The surface this binder covers is a groove lined with greasy and aromatic side chains, with polar and charged residues around it and one acidic residue inside it. It belongs to the target, a nuclear transport factor 2 family protein from Actinomycetes. The binder is a nanobody, a single antibody domain that reaches the target mainly through its three variable loops, CDR1, CDR2 and CDR3. Every structure and outcome below was computed by a model; none was measured.

Target sequence: MSNDNIILRGAASDALSGWTDLWNGELAKAEAICTPDVRIHFGGRTIGEAGDQVSTPSDLAGLIATFRATRPGLLYRVVEAYATADWGYSVWDATMGELHVGGIDTFHFTDGRIAHVYSVTAERPMSTSRRPPGGPG

Starting binder sequence: QVQLVESGGGLVQPGGSLRLSCAASGSDIRFNTMGWYRQAPGEQRESVASMTAGGTTNYADSVKGRFTISRDNAKNTVALQMNSLKPEDTAVYYCHARDDIRGLGVDYWGQGTQVTVSS

Residues are numbered sequentially along each chain, not by an antibody scheme. In the starting model, binder Arg102 sat among target Trp23, Phe42, Phe67, Tyr76 and Trp92 and formed a salt bridge with target Asp105. Binder Arg30 paired with target Asp59, while CDR2 lay along target Glu49 and Ala50. Each trial altered the best design so far, called the template, and a change was carried forward only if it was predicted to improve binding.

Trial 1 made the substitution Ala53Ser in the binder's CDR2. Predicted result for Ala53Ser against the template: equivalent. Alanine had packed against target Glu49 and Ala50. Serine kept the Ala50 contact, its side chain hydrogen-bonded to the backbone of both residues, and its own backbone bonded to target Gln53. The new polar contacts may simply have offset the cost of burying a polar group. The template stayed as it was.

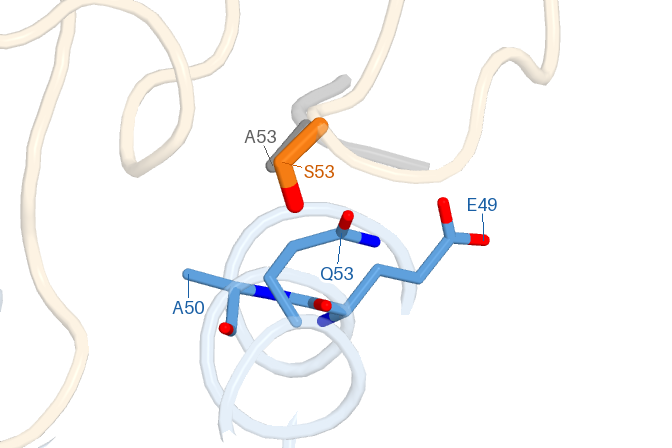
Ala53Ser in the binder, with the old side chain in gray, the new one in orange, and target Glu49, Ala50 and Gln53 in blue. These views use one predicted model apiece and draw its polar contacts as dashes; some don't hold up in repeat predictions, and the text doesn't count them.

Trial 2 made the substitution Thr56Phe, also in CDR2. Thr56Phe in the binder, compared with the template, was predicted to produce looser binding. Threonine had hydrogen-bonded to target Glu49; the model could not place phenylalanine with confidence. Phenylalanine's side chain cannot form that hydrogen bond, which probably counted against it beside an acidic residue. The template was kept.

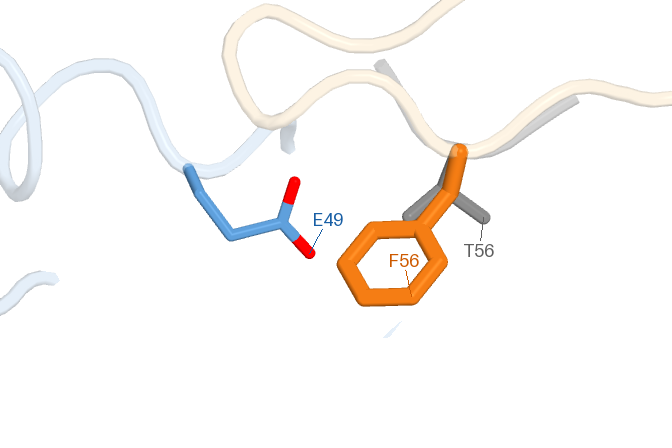
Thr56Phe in the binder, beside target Glu49.

Trial 3 combined three substitutions: Ala53Ser in CDR2, with Ile101Tyr and Tyr108Thr in CDR3. For the trio, the model expected binding to rise. Ile101 had packed on target Phe42, Ala50, Leu63 and Phe67; Tyr101 kept those contacts, added Ile47, and hydrogen-bonded to the backbone of Leu63 and Phe67. Ser53 again bonded to the backbone of Glu49 and Ala50. Position 108 gave up its packing and hydrogen bond to target Thr70, leaving Thr108 at the edge of contact. Elsewhere, binder Val2 reached target Ala69, Val106 reached Thr70, and the backbone of Asp28 bonded to Thr66. Tyrosine's ring and hydroxyl plausibly suited the greasy pocket and its exposed backbone groups, but the trial cannot divide the credit. All three changes entered the template.

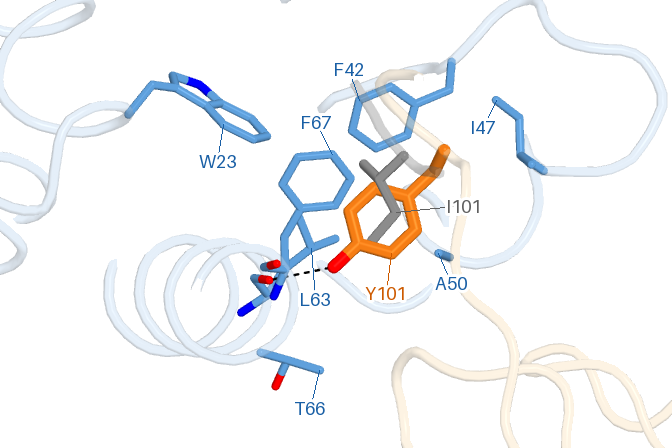
Ile101Tyr in the binder, among target Trp23, Phe42, Ile47, Ala50, Leu63, Thr66 and Phe67.

Trial 4 made the substitution Leu104Tyr in CDR3. The binder carrying Leu104Tyr was predicted to underperform the template by a large margin. Leucine had packed on target Met96, Leu99 and Val101, while its backbone hydrogen-bonded to target Arg71. No reliable placement emerged for tyrosine. Its larger, more polar side chain probably fitted poorly where leucine had lain against greasy neighbors. The template did not change.

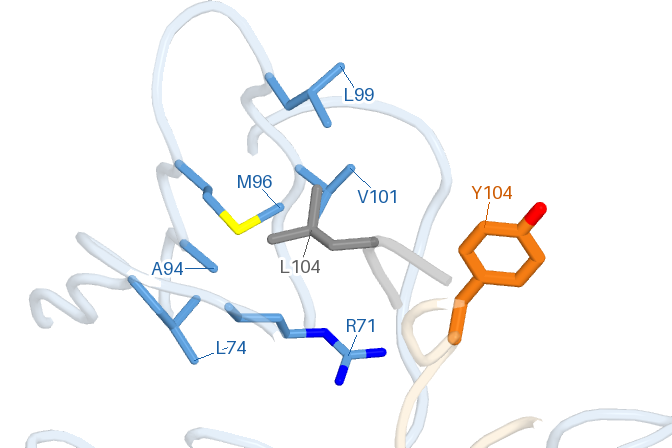
Leu104Tyr in the binder, laid onto the earlier design's pose, near target Arg71, Leu74, Ala94, Met96, Leu99 and Val101.

Trial 5 made the substitution Leu104Trp at the same CDR3 position. Bottom line on Leu104Trp: much poorer predicted binding. The contacts at stake were again those with target Met96, Leu99 and Val101, plus the backbone bond to Arg71, and tryptophan's position was also uncertain. Tryptophan is greasier than tyrosine, so size is the likelier common problem. Leu104 remained.

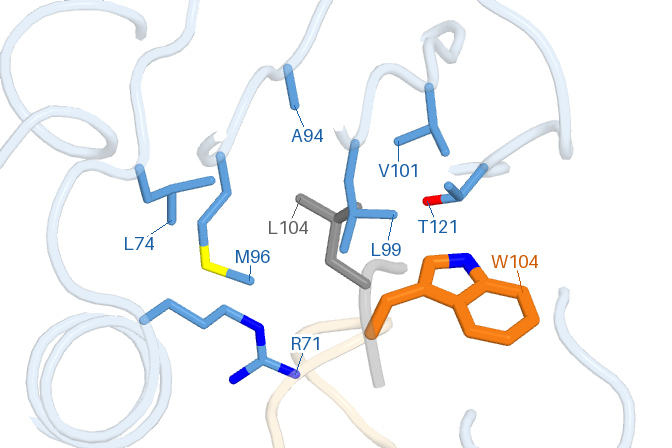
Leu104Trp in the binder, laid onto the earlier design's pose, near target Arg71, Leu74, Ala94, Met96, Leu99, Val101 and Thr121.

Trial 6 made the substitution Asp28Asn in CDR1. Predicted result for Asp28Asn against the template: better. The backbone of Asp28 had bonded to target Thr66, whereas Asn28 made only marginal contact there. Nearby, the side chain of binder Arg30 gained a bond to the backbone of target Gln53, and the backbone of Arg102 gained one to Tyr76. The contacts at position 28 do not explain the gain; removing a negative charge may have helped. Asn28 was carried forward.

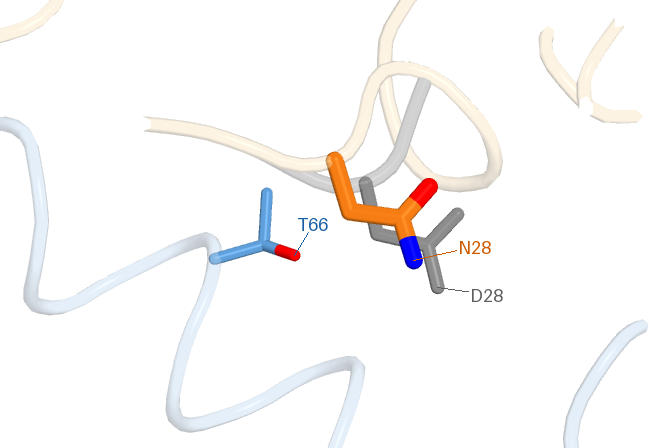
Asp28Asn in the binder, beside target Thr66.

Trial 7 combined Thr52Lys and Ser53His in CDR2 with Tyr101Ile in CDR3. Together, compared with the template, they were predicted to produce far looser binding. Thr52 had packed on target Thr46 and Glu49 and hydrogen-bonded to Glu49, Ser53 had bonded to the backbone of Ala50, and Tyr101 had filled the pocket formed by Phe42, Ile47, Ala50, Leu63 and Phe67. None of the three replacements could be positioned confidently. Losing several polar contacts at once may have contributed, but blame cannot be assigned to any one change. The template stood.

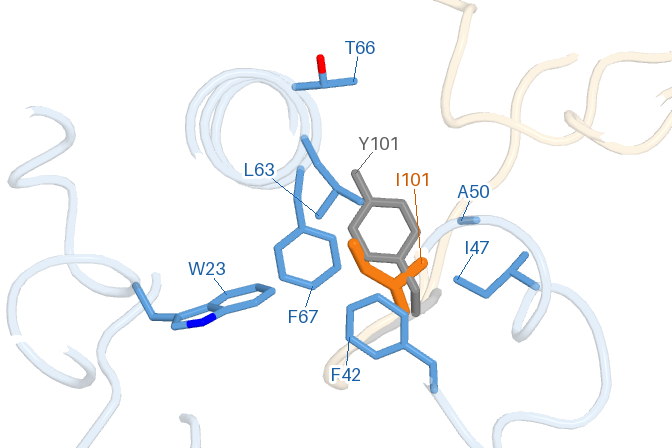
Tyr101Ile in the binder, among target Trp23, Phe42, Ile47, Ala50, Leu63, Thr66 and Phe67.

Trial 8 made the substitution Asn32Met in CDR1. For Asn32Met, the model expected binding to hold at about the same level. Asparagine had scarcely met target Thr66; methionine packed against it. Binder Phe31 also gained contact with target Asp59, and Asp99 a hydrogen bond to Thr70. Against that, Thr56 lost its bond to Glu49, and Arg102 lost its bonds to Tyr76 and Ser119. These gains and losses may have canceled out. Asn32 was retained.

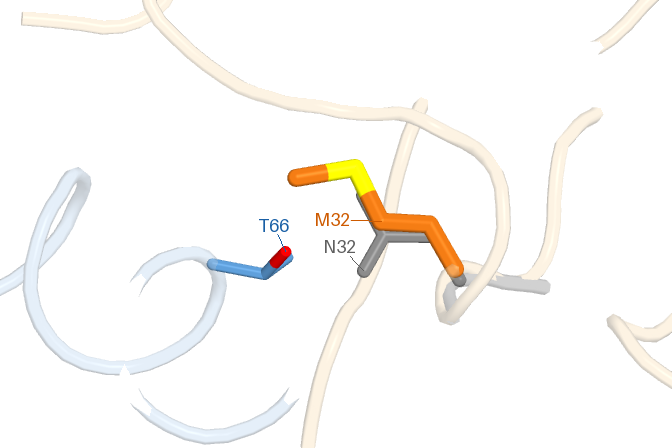
Asn32Met in the binder, beside target Thr66.

Trial 9 made the substitution Val106His in CDR3. The binder carrying Val106His was predicted to outperform the template. Valine had packed on target Thr70 and Arg71; histidine packed only on Thr70, and binder Leu104 lost its contact with Ala94. The tally of contacts therefore does not account for the improvement, though a more polar side chain may have suited these polar neighbors. His106 joined the template.

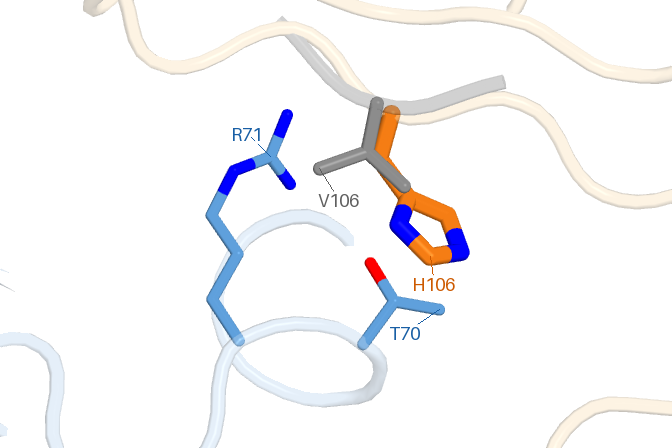
Val106His in the binder, near target Thr70 and Arg71.

Trial 10 made the substitution Ser53Asp in CDR2. Bottom line on Ser53Asp: poorer predicted binding. The side chain of Ser53 had bonded to the backbone of target Glu49 and Ala50. Asp53 bonded instead to the backbone of Gly51, with its own backbone bonding to Gln53, but its negative charge lay close to that of Glu49. Elsewhere, binder Asp100 gained a salt bridge with target Arg45 and Gly103 a backbone bond to Thr121, while Phe31 lost Gln53 and Tyr101 lost Ile47. Repulsion between like charges probably outweighed the gains. Ser53 stayed.

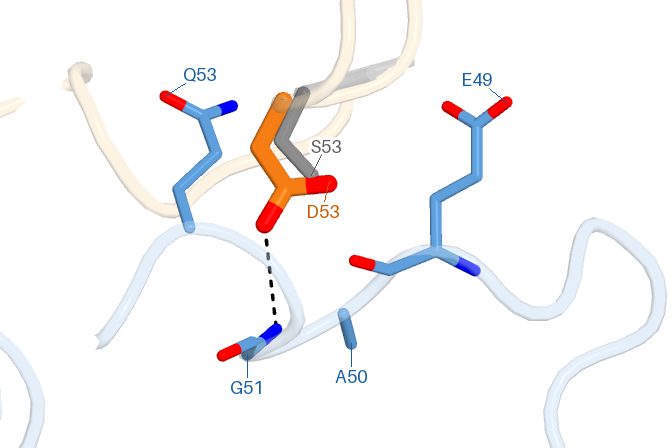
Ser53Asp in the binder, near target Glu49, Ala50, Gly51 and Gln53.

Trial 11 made the substitution Arg30Tyr in CDR1. Predicted result for Arg30Tyr against the template: far worse. Arginine had formed a salt bridge with target Asp59 and bonded to the backbone of Gln53. Tyrosine's placement was unclear, and it carries no positive charge to answer Asp59, a likely reason for the drop. Arg30 was kept.

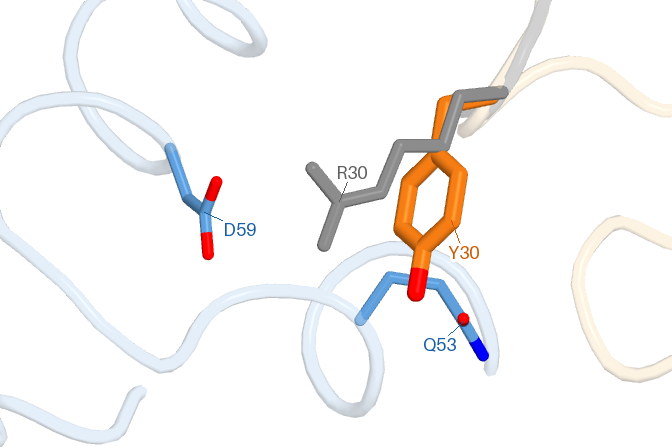
Arg30Tyr in the binder, laid onto the earlier design's pose, near target Gln53 and Asp59.

Trial 12 made the substitution Tyr101Leu in CDR3. Tyr101Leu in the binder, compared with the template, was predicted to produce looser binding. Tyrosine had packed on target Phe42, Ile47, Ala50, Leu63 and Phe67 and bonded to the backbone of Leu63. Leucine packed only on Trp23 and Phe67, and binder Arg102 lost its contact with Phe67. The smaller side chain, lacking a hydroxyl, probably filled the pocket less well. Tyr101 remained.

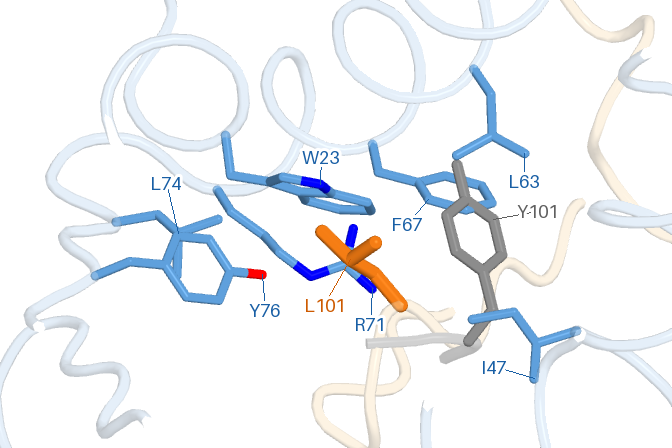
Tyr101Leu in the binder, near target Trp23, Ile47, Leu63, Phe67, Arg71, Leu74 and Tyr76.

Trial 13 made the substitution Asp99Thr in CDR3. For Asp99Thr, the model expected binding to rise by a large margin. Aspartate had packed on target Phe67 and held Arg71 through a salt bridge and a backbone hydrogen bond. Threonine kept the backbone bond and added a side-chain bond to Arg71, without the salt bridge. Binder Tyr101 gained a bond to the backbone of Phe67 but lost Ile47. The contacts alone do not explain so large a gain; a neutral side chain may have been less costly to bury. Thr99 entered the template.

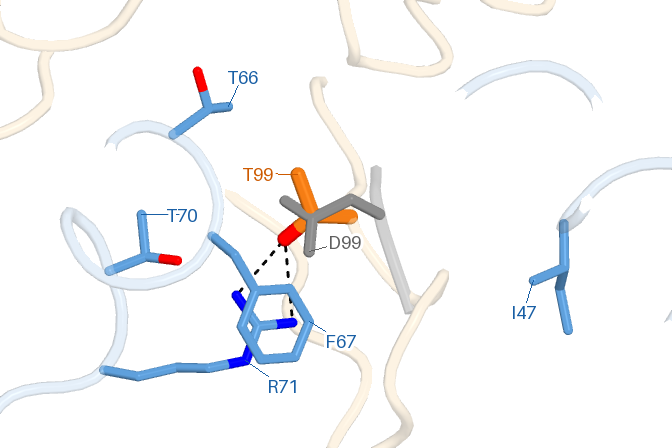
Asp99Thr in the binder, near target Ile47, Thr66, Phe67, Thr70 and Arg71.

Trial 14 made the substitution Ser53Arg in CDR2. The binder carrying Ser53Arg was predicted to underperform the template by a large margin. Serine's side chain had bonded to the backbone of target Ala50; arginine packed on Ala50 without that bond. Positive charge might have been expected to suit nearby Glu49, so arginine's bulk is the likelier difficulty. Ser53 was retained.

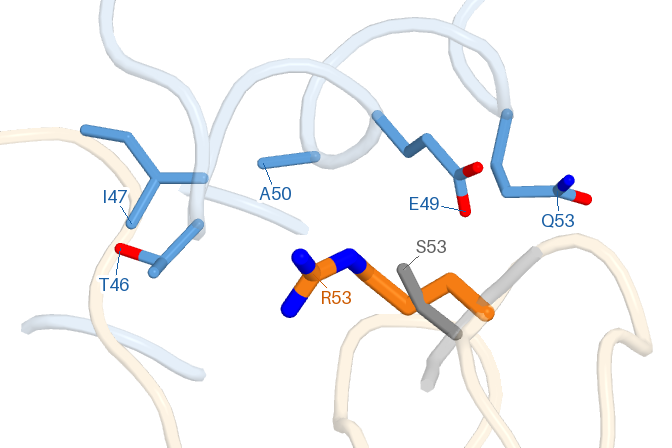
Ser53Arg in the binder, near target Thr46, Ile47, Glu49, Ala50 and Gln53.

Trial 15 made the substitution Phe31Tyr in CDR1. Bottom line on Phe31Tyr: predicted binding essentially unaffected. Both side chains packed on target Gln53, Gly62, Leu63 and Thr66, and tyrosine added a bond to the backbone of Asp59. The cost of burying its hydroxyl may have offset that bond. Phe31 stayed.

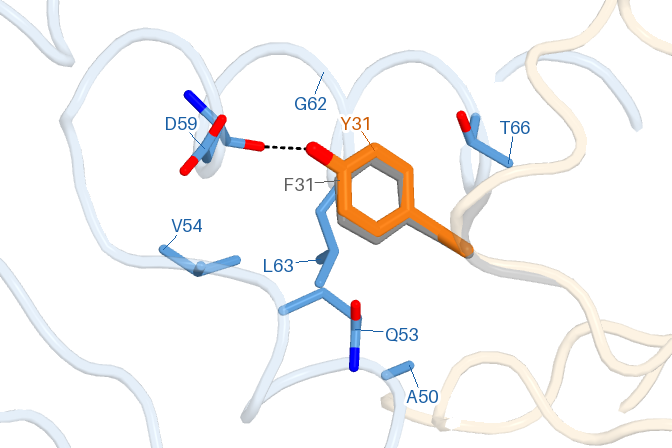
Phe31Tyr in the binder, near target Ala50, Gln53, Val54, Asp59, Gly62, Leu63 and Thr66.

Trial 16 made the substitution Arg102Phe in CDR3. Predicted result for Arg102Phe against the template: far worse. Arginine had packed among target Trp23, Phe42, Phe67, Tyr76 and Trp92, with a salt bridge to Asp105 and a hydrogen bond to Ser119. Phenylalanine touched Gly44 and Thr121 instead. Binder Thr56 also lost Glu49, and Tyr101 lost its contacts with Ala50 and Leu63. Phenylalanine could share the aromatic surroundings but could not pair with Asp105, probably a serious loss. Arg102 was kept.

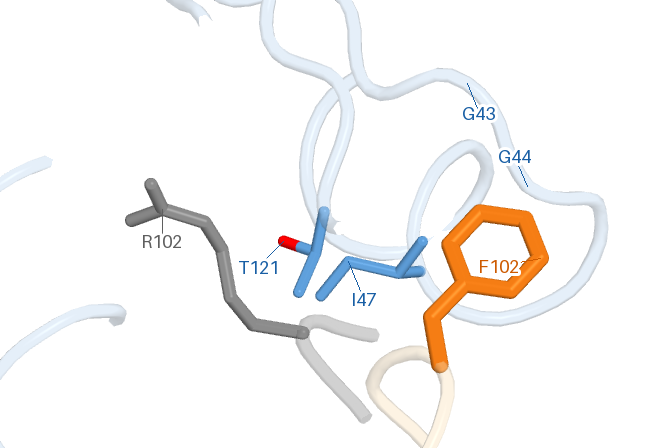
Arg102Phe in the binder, with the old binder laid onto the new pose, near target Gly43, Gly44, Ile47 and Thr121.

The best design overall was therefore the template from trial 13, carrying Asn28, Ser53, Thr99, Tyr101, His106 and Thr108. It was predicted to bind far better than the starting design.

Best binder sequence: QVQLVESGGGLVQPGGSLRLSCAASGSNIRFNTMGWYRQAPGEQRESVASMTSGGTTNYADSVKGRFTISRDNAKNTVALQMNSLKPEDTAVYYCHARTDYRGLGHDTWGQGTQVTVSS

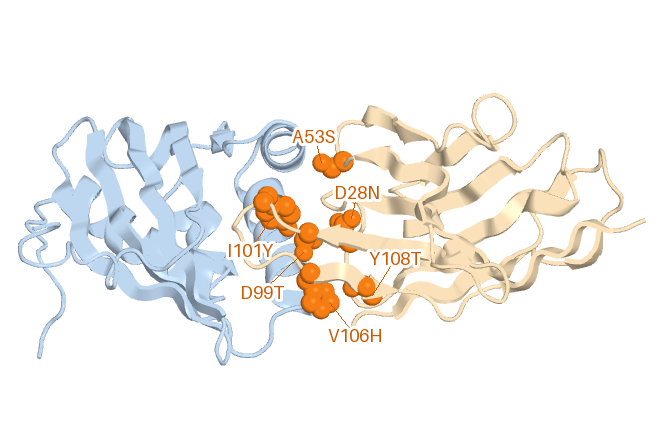
The whole final complex, with the target in pale blue, the binder in pale orange, and the side chains that differ from the start as orange spheres.

Taken together, the predictions favored a binder that anchors itself with two arginines: Arg102 among the target's aromatic residues and paired with Asp105, and Arg30 paired with Asp59. Neither yielded to the aromatic replacement tried. Between them, position 101 favored tyrosine over leucine; its advantage over isoleucine was seen only alongside other changes. Position 104 called for leucine, since both larger aromatics fared far worse.

Along Glu49 and Ala50, position 53 favored a small side chain. Alanine and serine were level, aspartate was worse and arginine far worse, while histidine was tried only in combination. Thr56 was preferred to phenylalanine near Glu49. Thr52 also met Glu49, but lysine there was never tested alone.

Threonine was strongly preferred to aspartate at position 99, even at the cost of a salt bridge with Arg71. Asparagine at 28 and histidine at 106 were also favored, for reasons the contacts leave open. Positions 31 and 32 tolerated the changes tried, and the value of Thr108 was never isolated. The predictions thus advise against giving up either arginine, adding bulk at 104, placing large or acidic side chains at 53, or assuming that every salt bridge is worth keeping.